Researcher: How does a binder grip a site where hydrophobic side chains and exposed strand backbone lie among charges of both signs? That is the problem posed by this Lrp-family DNA-binding transcriptional regulator from Pseudomonadota.

The target sequence, possibly one domain of the protein, is: MNQKQIPSLDSIDRRLLDALQRDARAKMEGLAAEVGLSASAVQRRIVRLREAGVIVGERMVLDPRSTGHPITVIVELMLERERAALTDGLKRWLLAADEVQSAWGVTGETDFVLVVTAPDLESYERFTRRMMDDNEVIREFRSSIALNRLKHSLFVPVLDGPGN

The starting minibinder, of 91 residues, is: PINYVAPTVERLLAEDEDHDPEYRSMLRFVYRLYDRNVANLRKIERRKLREAGGDEEERRRIIRETEEYIKAVEAHALSSLKKLLEAKQAQ

The predicted pose of the binder on its target:
Amino acid sequence: MNQKQIPSLDSIDRRLLDALQRDARAKMEGLAAEVGLSASAVQRRIVRLREAGVIVGERMVLDPRSTGHPITVIVELMLERERAALTDGLKRWLLAADEVQSAWGVTGETDFVLVVTAPDLESYERFTRRMMDDNEVIREFRSSIALNRLKHSLFVPVLDGPGN
Amino acid sequence: PINYVAPTVERLLAEDEDHDPEYRSMLRFVYRLYDRNVANLRKIERRKLREAGGDEEERRRIIRETEEYIKAVEAHALSSLKKLLEAKQAQ
Repeated sequence: MNQKQIPSLDSIDRRLLDALQRDARAKMEGLAAEVGLSASAVQRRIVRLREAGVIVGERMVLDPRSTGHPITVIVELMLERERAALTDGLKRWLLAADEVQSAWGVTGETDFVLVVTAPDLESYERFTRRMMDDNEVIREFRSSIALNRLKHSLFVPVLDGPGN
Repeated sequence: PINYVAPTVERLLAEDEDHDPEYRSMLRFVYRLYDRNVANLRKIERRKLREAGGDEEERRRIIRETEEYIKAVEAHALSSLKKLLEAKQAQ
């Protein structure tokens, strides 16, 4: 799917990835017992998965409400058509903005979709002013306030892929 | 009519017998973002009309395009107000 060839995942790789996504603190001994390998063999597989870019990192997952950022907004950005090819500045701005939890270039009439967190509506409005002031390529934006957070997960269902 | 967002916010504020501060804050928030988007679209329109000069066909294209964008911004704001009312009524 990308410019680099990604190694095939065998069924053991997939079982390790599934287990680690459910408990990143799983001990090597427990994983080894689950898949029928030595702890050192499991560790070598995990190292290879990191080196191949299959495992890209580990992060603490925080509850925004508990940390004083209860407002989540789904933001759609529509760019000025004559300037849509000039997005490098906008991309850098979005990458640097801590308020932007995720950002996606998308197909369709919308150009980017963001997930933004904020402590209150006034703070969100200040963020949007900064965004528009710093990025003239943006024609308009649409804000959809999240009314509830049904699911927020990075999980990838790897057991259903090739080799299983 | 082209712009019903302000009258809709005024009506919803008047109908809010409980004077729910969070709901009212959200209604005003929707209006302020709508208003800023329209202002920015008009700013872009003015720039493009200056650049088009006397080219009448290009000027008409710019005006139509801007009106289409403003209608979309209005429709999104009205939809947001409707969903806020529905969420309050479900309480």

Modeller: The binder meets that surface with its second and third helices. All structures and binding outcomes here are computed estimates, and none has been measured.

Researcher: Say we put R61H into the binder. Gain, loss, or no real change?

Modeller: No real change is predicted. Arg61, on binder helix 3, only grazes the target's Glu82, and histidine makes no lasting contact, so there seems little to lose. The starting design remains the current lead.

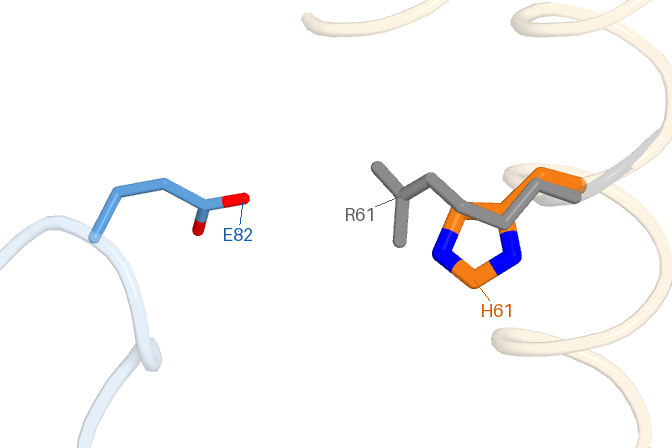
R61H beside target Glu82, with the old side chain gray, the new one orange and target residues blue. In every panel, a dashed line is a polar contact in that particular model; the description keeps to bonds found in a majority of the models.

Researcher: Does the variant with R47W and Y69D enhance binding?

Modeller: No, it reduces predicted binding. On helix 2, tryptophan gives up Arg47's salt bridge to target Glu80. On helix 3, Asp69 trades tyrosine's packing against target Arg139 for salt bridges to Arg81 and Arg139, but sits near the negative Glu140. Binder Lys48 also loses its bridge to Glu82. Either mutation could be responsible.

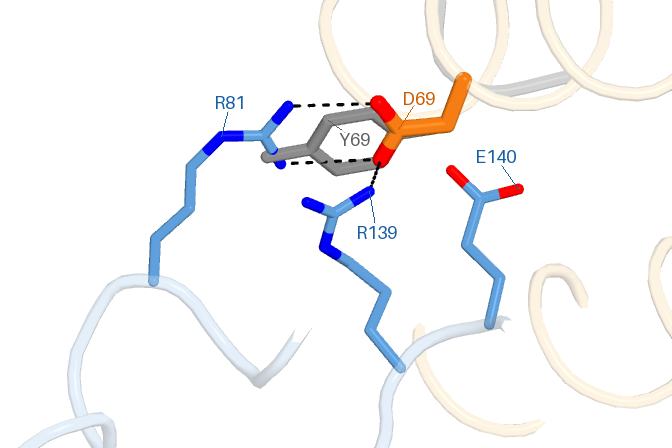
Y69D with target Arg81, Arg139 and Glu140.

Researcher: Does F29Y with K48R weaken the interaction?

Modeller: Yes, severely, in the prediction. In the current lead, Phe29 on helix 2 nestles against target Leu121, Tyr124, Glu125 and Ile145, while binder Lys48 pairs with Glu80 and Glu82. Both mutations look conservative, yet the variant cannot be placed reliably on the target, so its contacts offer no explanation.

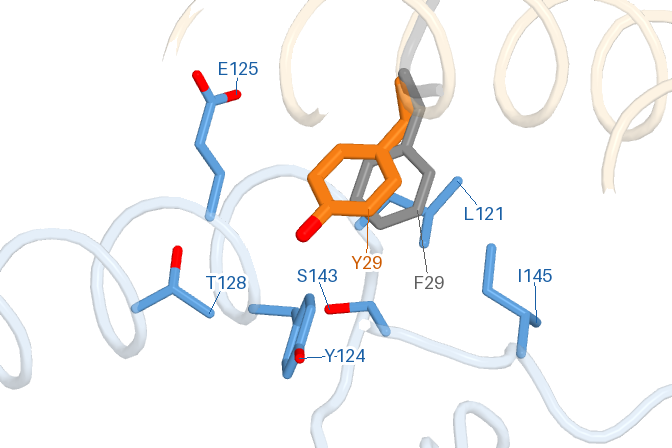
F29Y among target residues including Leu121, Tyr124, Glu125 and Ile145.

Researcher: Suppose we introduce R36K and N40D. Gain, loss, or neither?

Modeller: A large predicted loss. Both sit on helix 2, where Arg36 hydrogen-bonds to target Thr128 and Asn40 to the backbone of Arg139. Lysine has less reach than arginine, and aspartate lacks asparagine's hydrogen-bond donor. Either might matter, but the variant's binding geometry is too uncertain to tell.

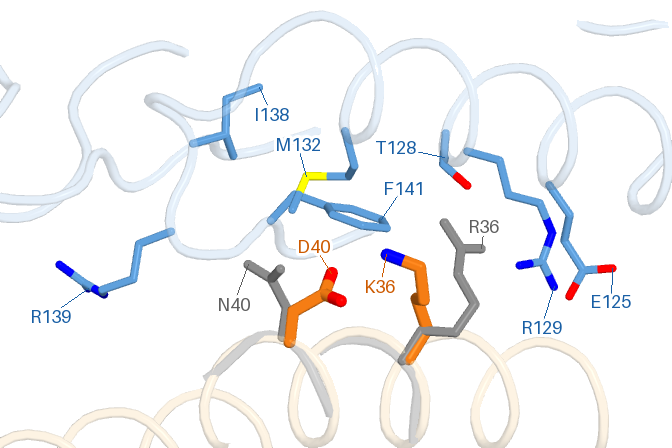
R36K and N40D laid onto the earlier design's pose, near target Thr128, Arg129, Met132 and Arg139.

Researcher: Does N40R enhance binding?

Modeller: Yes, it enhances predicted binding. Where asparagine bonds to the backbone of target Arg139, arginine bonds to the backbones of Met132 and Ile138 and lies against Met132. Its length and hydrogen-bond donors probably suit the carbonyls where the target's helix gives way to a loop. This variant becomes the current lead.

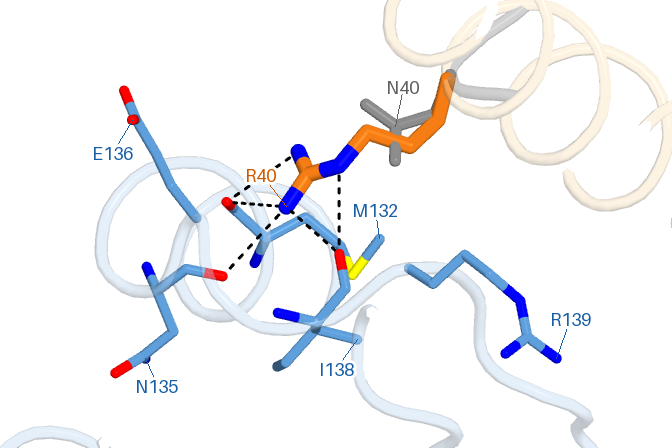
N40R with target Met132, Asn135, Glu136, Ile138 and Arg139.

Researcher: Do L41F and Y69L together weaken the interaction?

Modeller: Yes, the modelled interaction is far weaker. Binder Leu41 and Tyr69 rest against target Arg139 from helices 2 and 3. Reshaping both may spoil the fit around that arginine, but no dependable arrangement of the complex emerges to confirm it.

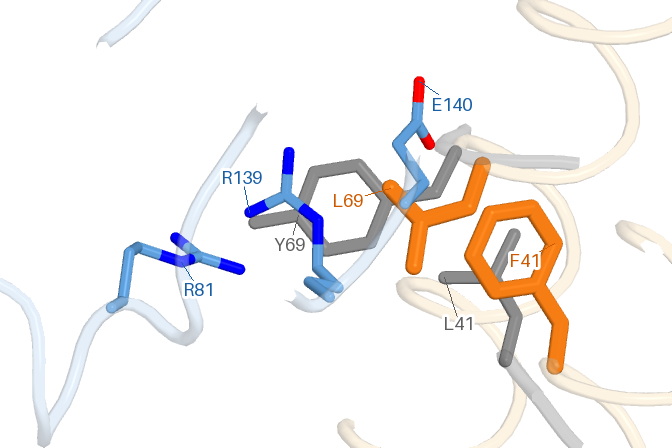
L41F and Y69L with target Arg81, Arg139 and Glu140.

Researcher: Say we make Y69R alone. Gain, loss, or no real change?

Modeller: A predicted loss. Arginine still lies against target Arg139, but puts a positive charge beside it where tyrosine is neutral, so repulsion is a plausible cost. Elsewhere, binder Asn37 loses its packing against Glu140, while binder Arg32 gains some against Glu125.

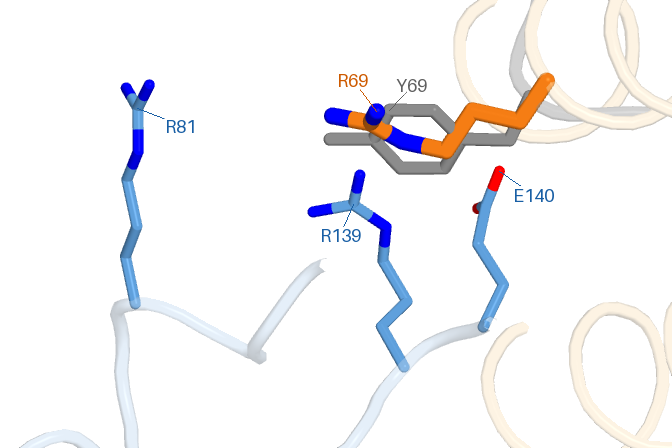
Y69R with target Arg81, Arg139 and Glu140.

Researcher: Does the N37R variant bind better?

Modeller: No, it is expected to bind far worse. Asn37, on helix 2, fits against target Glu140 and Phe141 and hydrogen-bonds to the Phe141 backbone. A short amide suits such a close approach to a strand, and arginine may be too long. That is an inference, since the variant has no trustworthy placement.

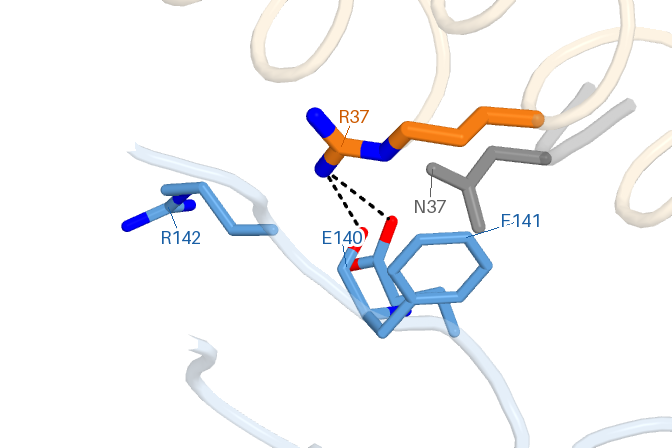
N37R with target Glu140, Phe141 and Arg142.

Researcher: Does R36Q with R40N weaken the interaction?

Modeller: Yes, it is predicted to. Binder Gln36 keeps the hydrogen bond to target Thr128 and removes a positive charge near Arg129. Asn40 bonds to the backbones of target Ile138 and Arg139, but no longer to that of Met132. Undoing N40R could account for the loss, so glutamine's own effect is unresolved.

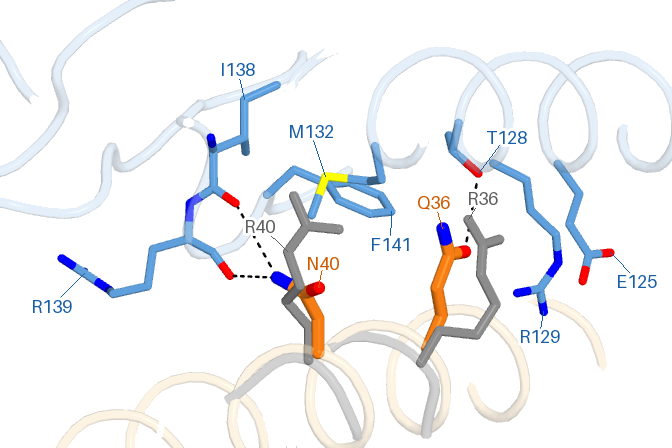
R36Q and R40N near target Thr128, Arg129, Met132, Ile138 and Arg139.

Researcher: Suppose we combine Y69R with H76F. Which way does binding move?

Modeller: Hardly at all, as computed. Arg69 again sits beside the positive target Arg139. On helix 3, Phe76 loses histidine's hydrogen bond to the target's Ser143 backbone but lies against Arg142 and Ser143. Since Y69R alone is a loss, phenylalanine appears to compensate, perhaps through packing. Neither mutation is kept.

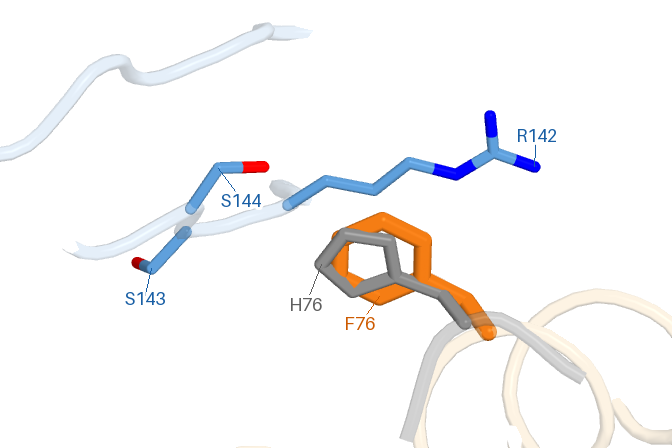
H76F with target Arg142, Ser143 and Ser144.

Researcher: Does the variant with R47K and A72G enhance binding?

Modeller: Yes, predicted binding improves. Lys47 lacks arginine's salt bridge to target Glu80 and stays near the positive Arg83, while binder Lys48 picks up a bridge to Glu80. Position 72, on helix 3, only skims target Arg142 with either residue. These contacts don't clearly explain the gain or assign the credit. Both mutations join N40R in the current lead.

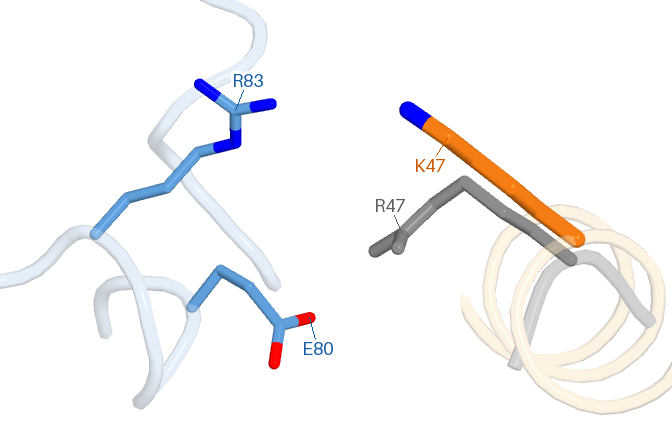
R47K with target Glu80 and Arg83.

Researcher: Do F29T and N37D weaken the interaction?

Modeller: Yes, greatly, according to the prediction. Thr29 touches target Leu121 and hydrogen-bonds to Glu125, but lacks the ring's contacts with Tyr124 and Ile145. Asp37 loses the backbone bond to target Phe141, plausibly because a carboxylate cannot donate one, and binder Arg40 loses its bond to Met132. The two mutations' effects cannot be separated here.

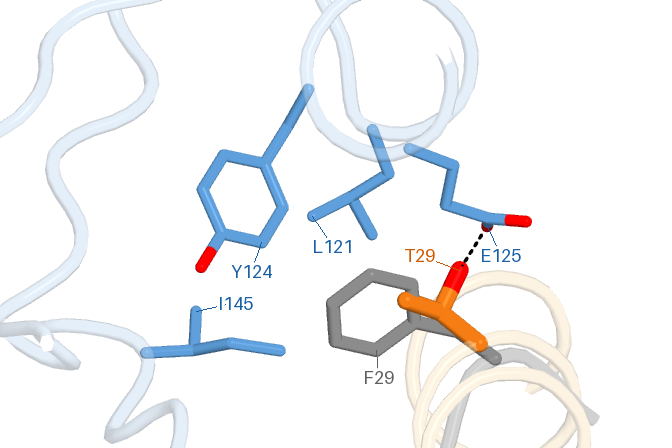
F29T with target Leu121, Tyr124, Glu125 and Ile145.

Researcher: Say we introduce R40L. Gain, loss, or no real change?

Modeller: A large computed loss. In the current lead, Arg40 hydrogen-bonds to the backbones of target Met132, Asn135 and Ile138. Leucine's side chain cannot make those bonds and scarcely reaches Met132. Together with the asparagine comparison, this suggests that the position needs both length and donors.

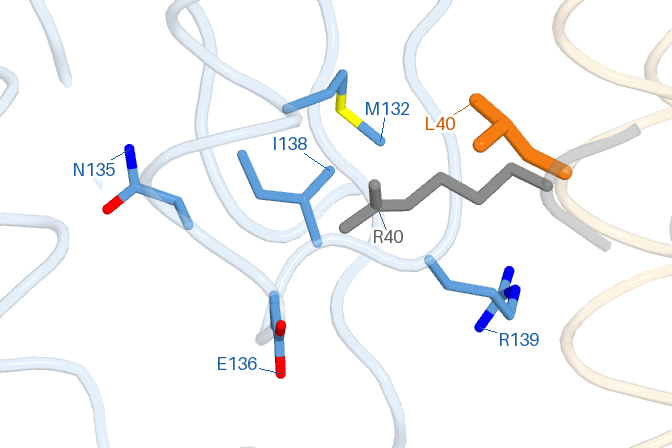
R40L with target Met132, Asn135, Glu136, Ile138 and Arg139.

Researcher: Does F29S enhance binding?

Modeller: Yes, it enhances modelled binding. Serine gives up the ring's packing against target Tyr124, Glu125 and Ile145, but keeps Leu121 and hydrogen-bonds to Glu125. Binder Met26 gains contact with Leu121, and binder Leu33 with Tyr124 and Glu125, so a small residue may let its neighbours settle closer. Threonine also bonds to Glu125, which casts suspicion on N37D in that pair, though threonine's extra methyl could matter. F29S joins the current lead.

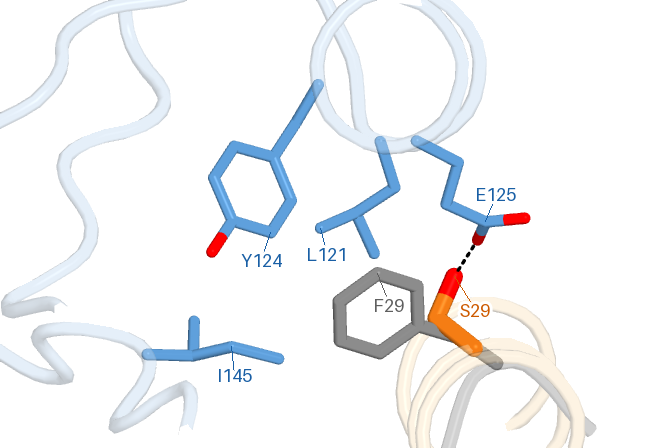
F29S with target Leu121, Tyr124, Glu125 and Ile145.

Researcher: Does Y69Q with H76Q weaken the interaction?

Modeller: Yes, predicted binding falls sharply. Gln69 still touches target Arg139 but loses the hydrogen bond that tyrosine makes to Arg81 in the current lead. Gln76 preserves histidine's contacts with target Arg142 and Ser143, while binder Lys48 loses its bridge to Glu82. Such modest shifts don't fully explain so large a drop.

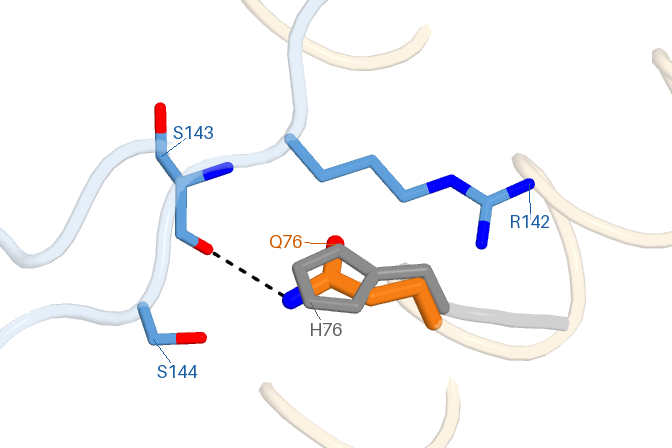
H76Q with target Arg142, Ser143 and Ser144.

Researcher: Suppose we make L33F. Gain, loss, or neither?

Modeller: A predicted loss. Leu33, on helix 2, sits against target Tyr124, Glu125 and Phe141. Phenylalanine keeps these and adds Ser143, but binder Ser29 loses contact with Leu121, and binder Lys48 its bridge to Glu82. The larger ring may nudge the helix out of position.

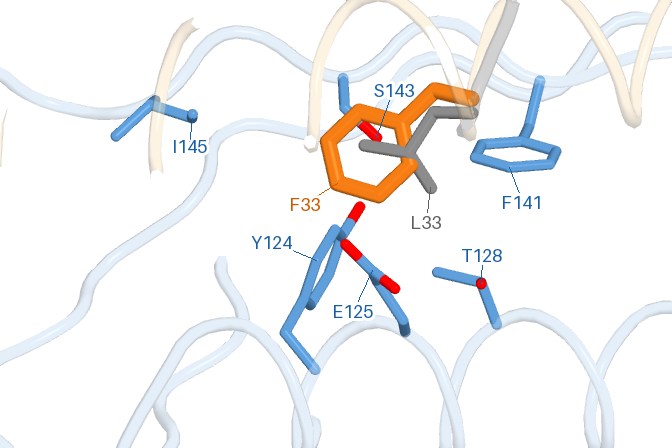
L33F among target residues including Tyr124, Glu125, Phe141 and Ser143.

Researcher: Does the M26A variant improve binding?

Modeller: No, predicted binding is about the same. Met26, on helix 2, lies against target Leu121 and Ile145, whereas alanine merely brushes Leu121. That packing seems dispensable, but with no gain the current lead keeps methionine.

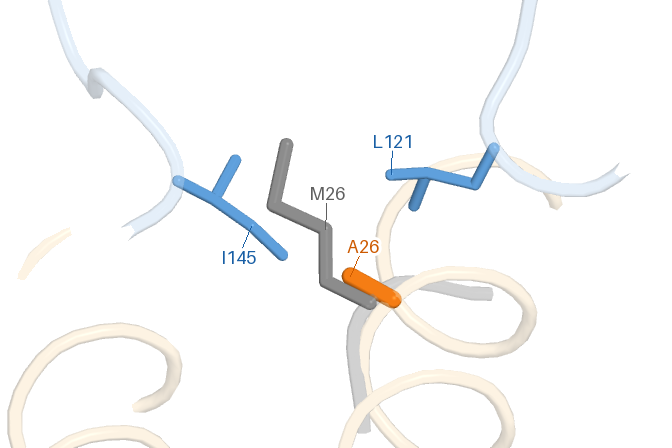
M26A with target Leu121 and Ile145.

Researcher: Do K48N and A87F weaken the interaction?

Modeller: No, the modelled interaction is essentially unaffected. Asn48 gives up lysine's salt bridges to target Glu80 and Glu82. On helix 3, Phe87 rests against target Leu147, which alanine hardly reaches. The effects may cancel, or both may be small. Neither mutation is carried forward.

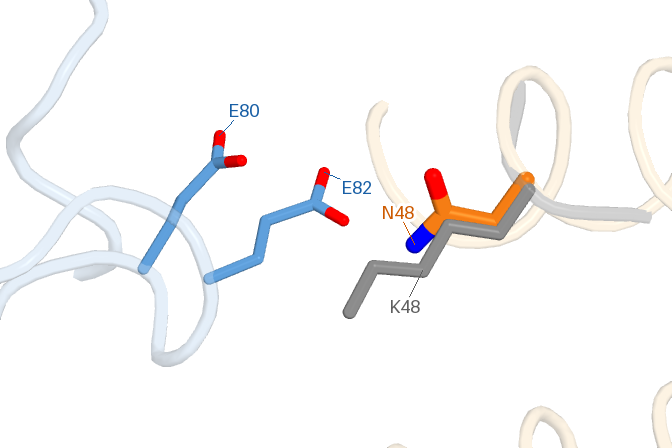
K48N with target Glu80 and Glu82.

Researcher: Which design ranks best overall?

Modeller: The one carrying F29S, N40R, R47K and A72G. It is predicted to bind far better than the start, and its interface is modelled with confidence.

Its sequence is: PINYVAPTVERLLAEDEDHDPEYRSMLRSVYRLYDRNVARLRKIERKKLREAGGDEEERRRIIRETEEYIKGVEAHALSSLKKLLEAKQAQ

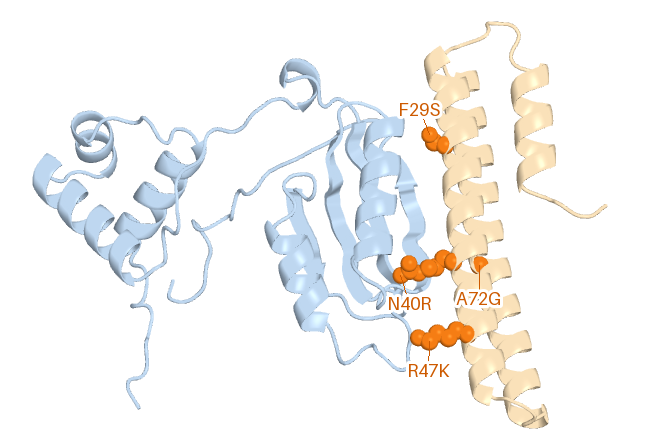
The whole final complex, with the target pale blue, the binder pale orange and side chains that differ from the start as orange spheres.

Researcher: What does this target want from a binder?

Modeller: The predictions favor hydrogen bonds from helix 2 to the target's backbone: a long arginine at binder position 40 for Met132, Asn135 and Ile138, and a compact asparagine at 37 for Phe141. Near target Leu121, Tyr124 and Glu125, they prefer serine at 29 and leucine at 33 to phenylalanine at either. On helix 3, they favor tyrosine at 69, lying against target Arg139 and bonding to Arg81.

Binder Arg32 and Lys48 supply salt bridges, Arg36 and His76 hydrogen bonds, and Leu41 and Ile44 packing, though their individual worth is unsettled. Lys47 and Gly72 are supported only as a pair. The clearest things to avoid are leucine at 40, arginine at 37, an aromatic ring in place of Leu33, and an uncompensated positive charge at 69.